The target is a HigA family addiction module antitoxin from Pseudomonas, or possibly one domain of it. Its binding site is largely helical, with a cluster of glutamates, a stretch of hydrophobic and small polar side chains, and arginines on a helix and the N-terminal loop. The binder is a 125-residue nanobody, numbered sequentially rather than by an antibody scheme. All structures and binding outcomes here are computed, not measured.

Target sequence: MSRIGMRPIHPGEILSEEFLKPLGMTTEALARSLNETEAEIGDVVSQQAGVSAGLAKKLSIQLNTTPEFWLNLQSSFDLRTAQIERG

Starting nanobody, the initial baseline: DVQLVESGGGLVQPGGSLRLSCAASGRTYGLLGMGWFRQAPGKAREFVVAINDEGSTKDAVSLEGRFTISRDNAKNTVYLQINSLRPEDTAVYYCASLFTDLVAAMPRQGNYFYWGQGTLVTVSS

R108S replaces a CDR3 arginine that makes no stable contact with the target. The predicted verdict is essentially unchanged binding, and the baseline stays. The serine also has no lasting partner, consistent with a position outside the interface.

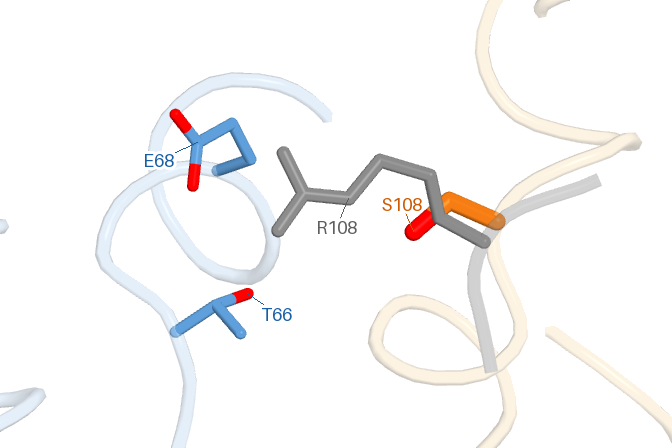
R108S near target Thr66 and Glu68, with the old side chain in gray, the new one in orange and target residues in blue. Here and below, any dashes link polar atoms that lie close in one sampled model; a bond that most other predictions lack is treated as absent in the text.

G30S+E54L+D101S alters all three CDRs. Gly30 grazes target Ile9, Glu54 forms a salt bridge with target Arg3, and Asp101 pairs with target Arg3 and Arg80 while hydrogen-bonding to Ser76. The mutations leave the binder's modelled hold about as it was and are not kept. Ser30 brushes target Ile14 and Glu18, Leu54 lies against Ile4 and Gly5, and Ser101 reaches Ser76 through a backbone hydrogen bond. New packing may offset the lost salt bridges.

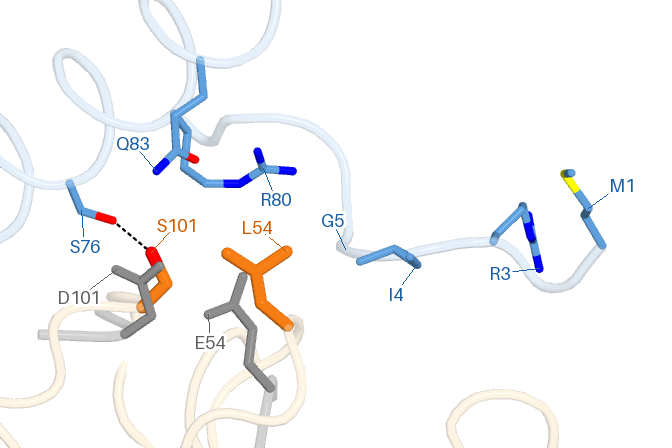
E54L and D101S with target residues including Arg3, Ile4, Gly5, Ser76 and Arg80.

L32P+E54D+N111D changes Leu32 of CDR1, which rests on target Met6 and Arg80, along with Glu54, the partner of target Arg3. It also changes Asn111 of CDR3, which lightly touches target Thr66, Glu68, Phe69 and Asn72. This mutant is predicted to bind less strongly than the baseline. It has no reliable placement on the target. Proline could distort CDR1, and Asp111 could repel target Glu68, but these effects cannot be separated.

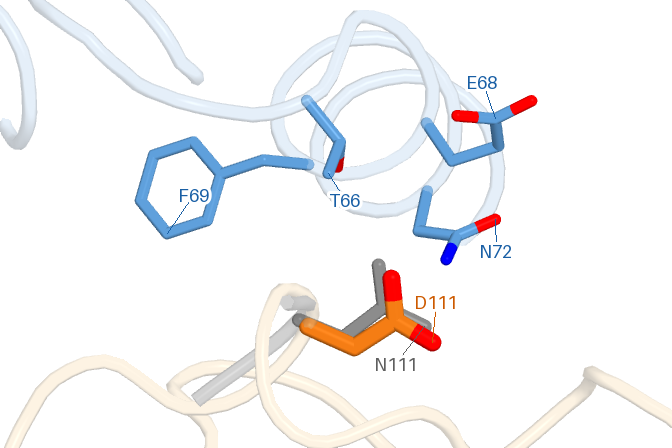
N111D with target Thr66, Glu68, Phe69 and Asn72.

G55A adds a methyl group at a CDR2 position that only skims target Met1. Introducing it is expected to leave binding intact, and the baseline is unchanged. Ala55 makes no persistent contact, so this edge of the loop probably contributes little.

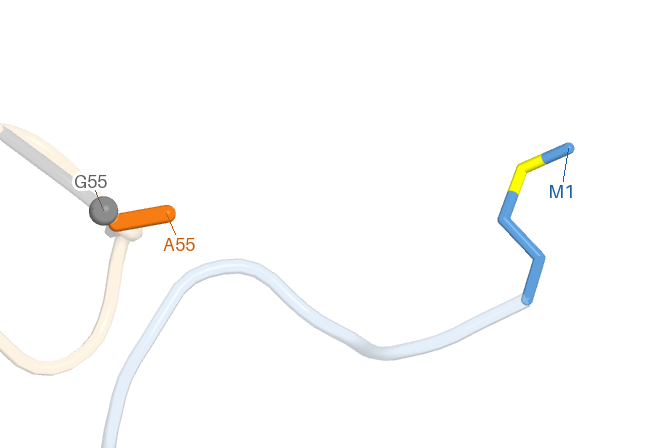
G55A near target Met1.

Y29D+L102T+G110T removes Tyr29 of CDR1, which lies against target Glu13 and Glu17 and hydrogen-bonds to Glu18. In CDR3 it replaces Leu102, which contacts target Asn72, and Gly110, which grazes Thr66. The computed verdict is reduced binding. No dependable complex emerges. An aspartate facing the target's glutamates is a plausible cause, although the other mutations may contribute.

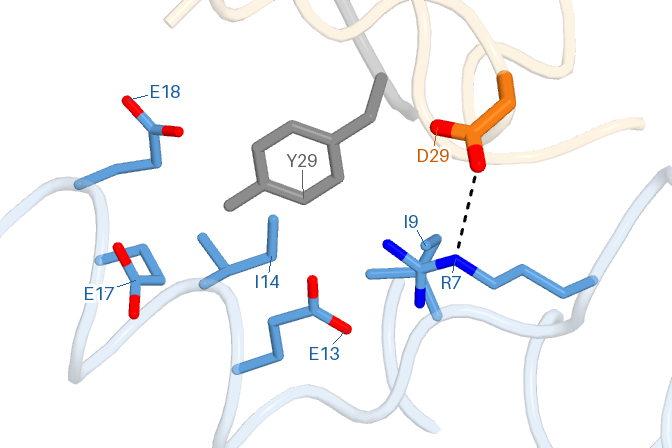
Y29D with target residues including Glu13, Glu17 and Glu18.

F113G deletes a CDR3 ring that sits against target Glu18, Phe19 and Phe69. It leaves the predicted hold looser than the baseline's. The binding position becomes uncertain, suggesting that the ring anchors the loop on the target's phenylalanines. Glycine may also make the loop more flexible.

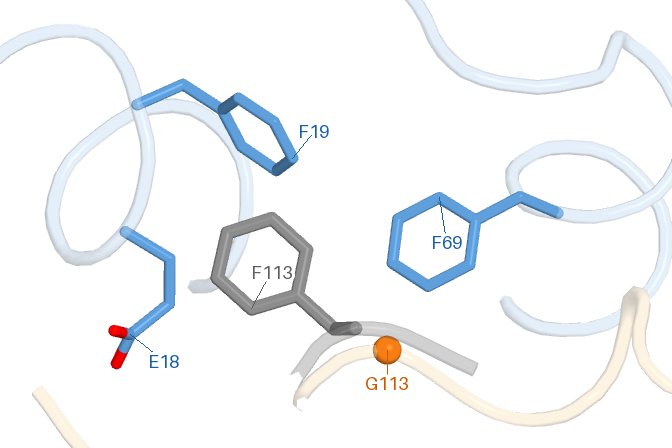
F113G with target Glu18, Phe19 and Phe69.

G30R+G110E gives side chains to two glycines, one just touching target Ile9 and the other Thr66. The mutant is predicted to bind far more strongly and becomes the baseline. Arg30 extends along target Ile9 and Ile14 and forms salt bridges with Glu13, Glu17 and Glu18, while Glu110 settles against Thr66. Binder Tyr29 loses its contact with target Glu13, and binder Leu32 gains one with Ile9. A long, positive side chain suits this patch because its stem can cover hydrophobic surface while its tip meets the carboxylates.

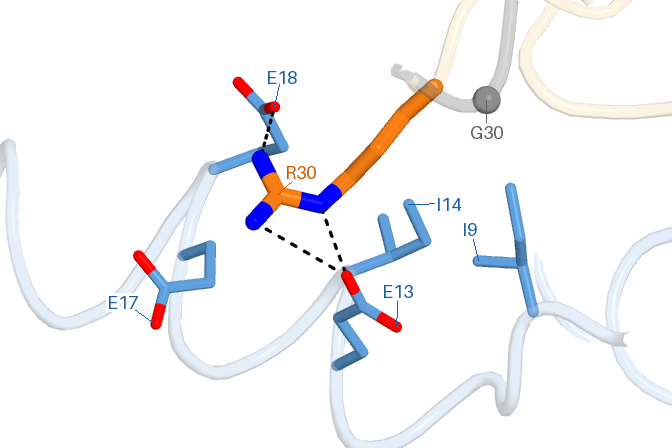
G30R with target Ile9, Glu13, Ile14, Glu17 and Glu18.

R30S removes that arginine from the target's glutamate cluster while retaining Glu110. Introducing it is expected to lower binding sharply. Ser30 only brushes target Glu18, and added packing by binder Asp53, Thr100 and Asp101 does not compensate. This single mutation establishes the importance of Arg30 and suggests that it supplies much of the preceding gain.

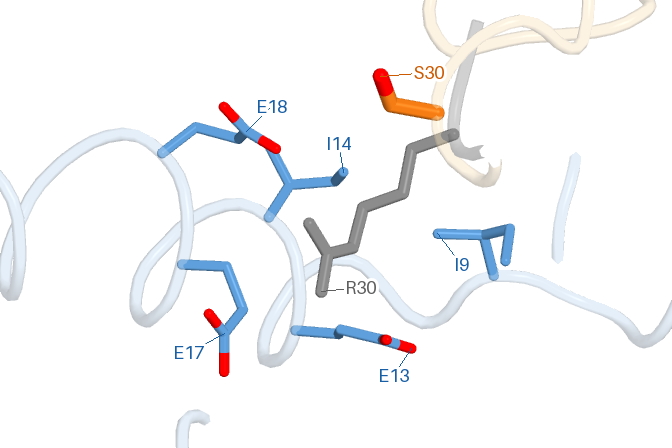
R30S with target Ile9, Glu13, Ile14, Glu17 and Glu18.

L102D puts a charge in place of the CDR3 leucine, which now rests on target Asn72 and Ser76. The modelled verdict is reduced binding. Asp102 hardly reaches Ser76. Binder Thr100 gains a hydrogen bond to that serine, but binder Asp101 loses its own, and binder Asp53 loses its salt bridge with target Arg80. The leucine's nonpolar bulk probably seats the loop on this helix in a way that a shorter, polar group cannot.

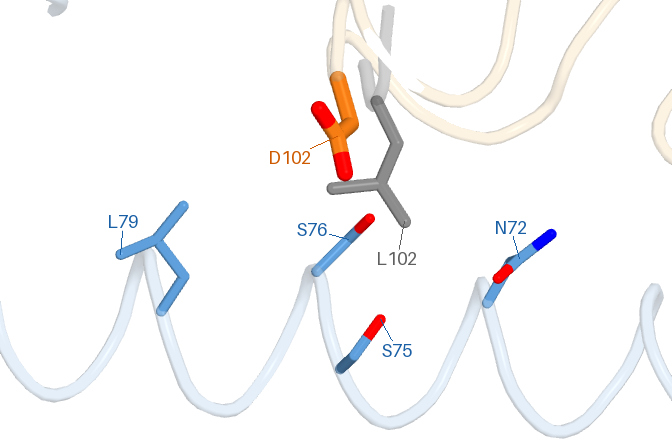
L102D with target Asn72, Ser75, Ser76 and Leu79.

Y114H changes the CDR3 tyrosine that hydrogen-bonds to target Glu18. It leaves the computed hold looser than the baseline's. His114 makes only marginal contact with the glutamate. Although histidine can donate a hydrogen bond, it probably lacks the reach of the tyrosine hydroxyl.

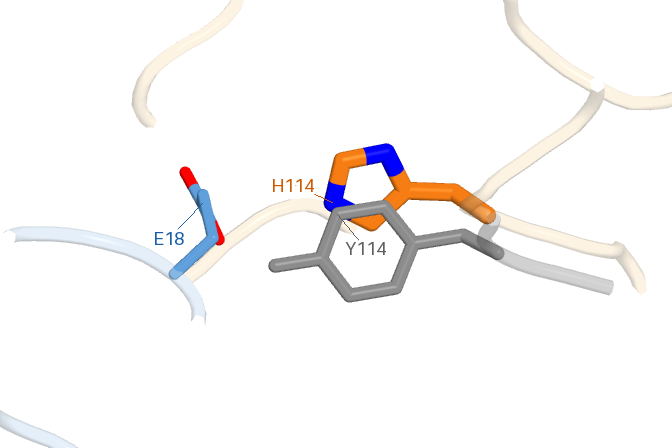
Y114H with target Glu18.

E110G+Y114N takes Glu110 away from target Thr66 and replaces the tyrosine bonded to target Glu18. This mutant is predicted to bind much less strongly than the baseline. It adopts no well-defined position on the target. Asparagine, like histidine, may be too short at position 114, so the result does not show how much Glu110 matters by itself.

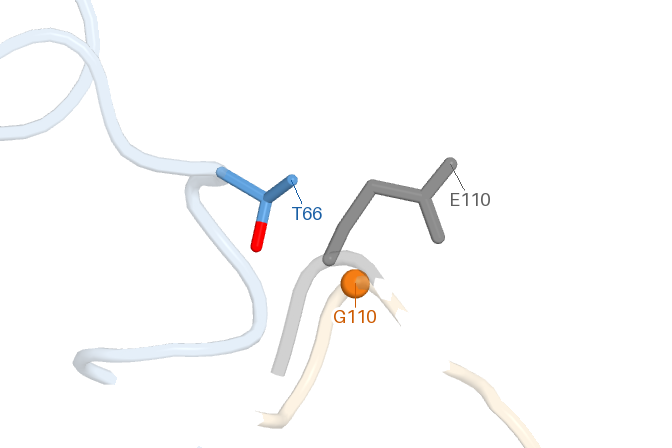
E110G with target Thr66.

F99M+Y114G replaces two CDR3 aromatics: Phe99, which lies against target Ile14, Glu18 and Phe69, and Tyr114, which bonds to Glu18. Introducing the pair is expected to lower binding greatly. The complex cannot be modelled with confidence. Glycine cannot supply the hydrogen bond, and flexible methionine may fill the hydrophobic patch less well than a ring, but their shares of the loss are unknown.

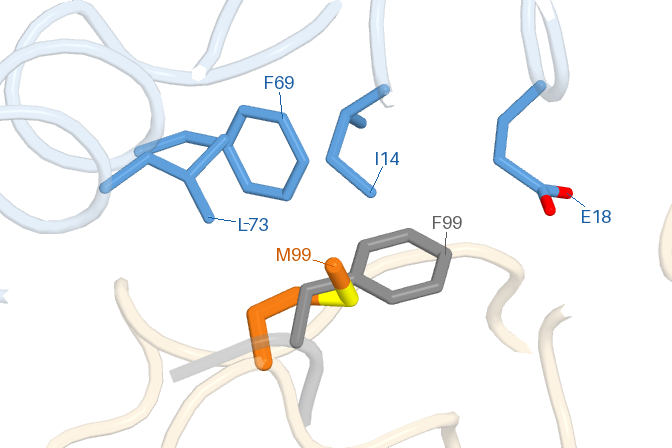
F99M with target Ile14, Glu18, Phe69 and Leu73.

R27T+N111Y changes two residues with only light contacts in this baseline. Arg27 of CDR1 is near target Glu17 and Glu18, and Asn111 is near target Thr66, Glu68, Phe69 and Asn72. The predicted verdict is greatly reduced binding. No trustworthy binding mode remains, and the faint original contacts do not explain so large a loss. Tyrosine may crowd the target, or removing the arginine may weaken attraction to the acidic patch.

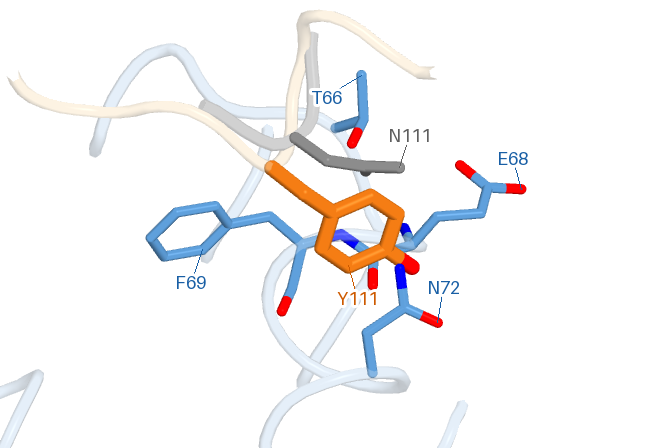
N111Y, laid onto the baseline's pose, with target Thr66, Glu68, Phe69 and Asn72.

L31I+T100I+D101A changes Leu31 of CDR1, which skims target Met1, and two neighbors in CDR3. Thr100 lightly touches target Asn72 and Ser76, while Asp101 hydrogen-bonds to Ser76 and pairs with Arg80. The mutations leave the modelled hold tighter, and all three enter the baseline. Ile31 has no stable contact, Ile100 fits against target Asn72, Leu73 and Ser76, and Ala101 holds Ser76 through a backbone hydrogen bond. Added hydrophobic packing at position 100 is a plausible source of the gain, though it is not isolated. As with Ser101 earlier, the design tolerates losing the Asp101 charge.

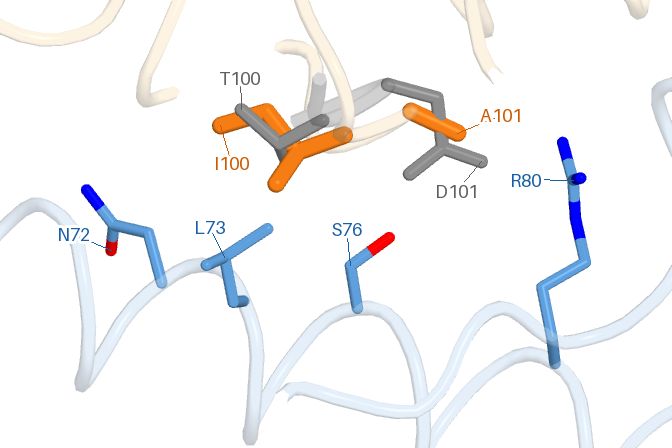
T100I and D101A with target Asn72, Leu73, Ser76 and Arg80.

R30S+I100N+R108S removes Arg30 from the target's glutamates, Ile100 from target Asn72, Leu73 and Ser76, and Arg108, which still has no lasting partner. The mutant is predicted to bind far less strongly than the baseline. Ser30 forms no salt bridges, Asn100 retains contact with Asn72 and Leu73 but not Ser76, and Ser108 stays free. R30S alone causes a large drop in the previous baseline, so it may account for this one.

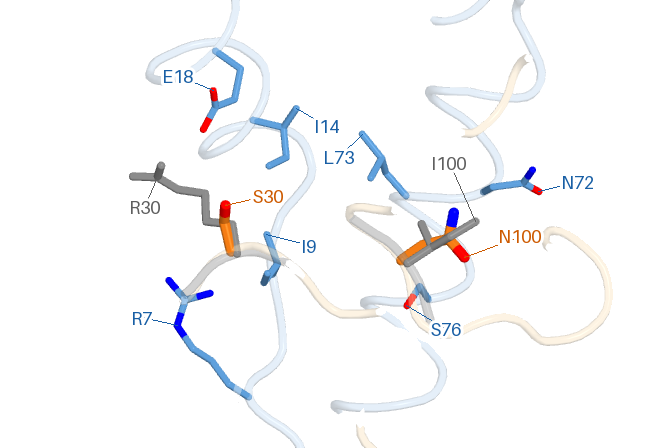
R30S and I100N with target residues including Ile9, Glu18, Asn72, Leu73 and Ser76.

R108S now appears alone in the updated baseline, where the arginine remains out of steady contact with the target. Introducing it is expected to raise binding, and it is carried forward. Ser108 gains no partner, and binder Leu32, Phe99 and Ile100 lose packing against target Gly5, Phe69 and Ser76, respectively. The contacts do not explain the improvement. Because the same mutation is neutral in the starting design, any benefit appears to depend on the surrounding sequence.

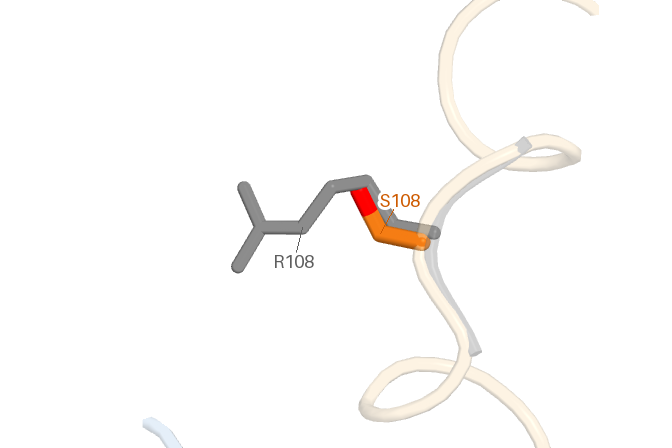
R108S, with no target residue close enough to be drawn.

D53N+N111R changes Asp53 of CDR2, which rests on target Met6 and forms a salt bridge with Arg80, and Asn111, which now hydrogen-bonds to target Asn72. The computed verdict is greatly reduced binding. The mutant finds no convincing position on the target. Asn53 preserves the aspartate's shape without its charge, and Arg111 may be too large for its space. Either could be responsible.

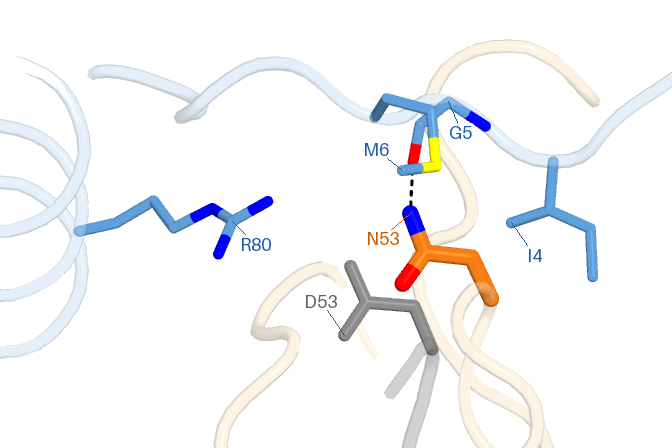
D53N with target Ile4, Gly5, Met6 and Arg80.

D53S+N111G puts smaller residues at the same positions, replacing the partners of target Arg80 and Asn72. It leaves the predicted hold much looser than the baseline's. The placement is again unreliable. Added bulk cannot explain this loss, which points instead to the salt bridge, the hydrogen bond or both.

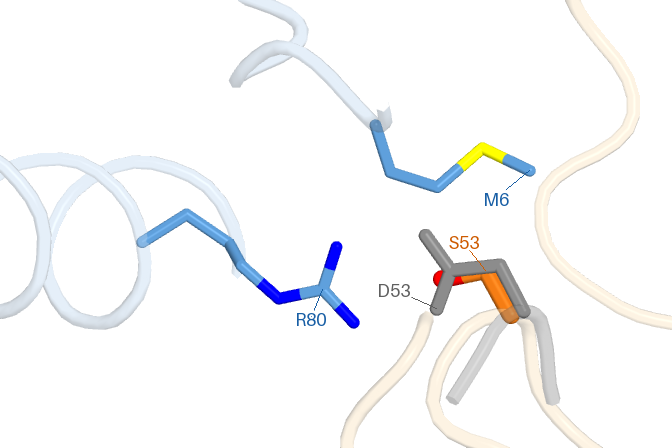
D53S, laid onto the baseline's pose, with target Met6 and Arg80.

L102S shortens the leucine that now spans target Asn72, Ser75 and Ser76. This mutant is predicted to bind much less strongly than the baseline. Ser102 makes no stable contact. Binder Phe99 and Ile100 recover some packing, but binder Ala101 loses its backbone hydrogen bond to target Ser76, and binder Glu54 no longer lies against Arg80. With Asp102 also unfavorable, the likely cause is lost hydrophobic bulk rather than charge alone.

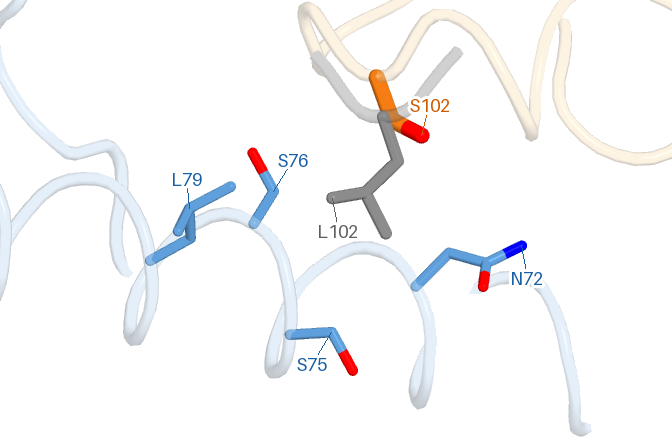
L102S with target Asn72, Ser75, Ser76 and Leu79.

The best design overall carries G30R+L31I+T100I+D101A+R108S+G110E. It is predicted to bind far better than the starting nanobody, and its interface is modelled with confidence.

Final sequence: DVQLVESGGGLVQPGGSLRLSCAASGRTYRILGMGWFRQAPGKAREFVVAINDEGSTKDAVSLEGRFTISRDNAKNTVYLQINSLRPEDTAVYYCASLFIALVAAMPSQENYFYWGQGTLVTVSS

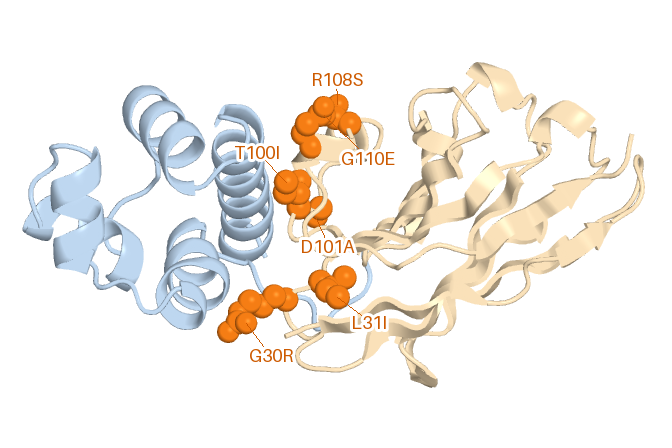
The final complex, with the target in pale blue, the binder in pale orange and side chains that differ from the start as orange spheres.

The predictions favor a binder that combines charge pairing with hydrophobic packing. The clearest support, from single mutations, is for a long, positive arginine at binder position 30 facing target Glu13, Glu17 and Glu18; a bulky, nonpolar leucine at 102 along target Asn72, Ser75 and Ser76; an aromatic ring at 113 against target Phe19 and Phe69; and a tyrosine at 114 that reaches target Glu18.

Evidence from combined mutations is less specific. It favors keeping binder Phe99 against target Ile14 and Glu18, Ile100 against Asn72 and Leu73, Asp53 paired with Arg80, Asn111 bonded to Asn72, and Glu110 on Thr66. Binder position 101 can be small and neutral, since a backbone hydrogen bond preserves its link to target Ser76. Serine at 108 helps in only one background, for no evident reason.

The changes to avoid, according to these predictions, are shortening binder residues 30 or 114, placing a small polar or acidic side chain at 102, removing the ring at 113, and giving up the contacts at 53 and 111 together.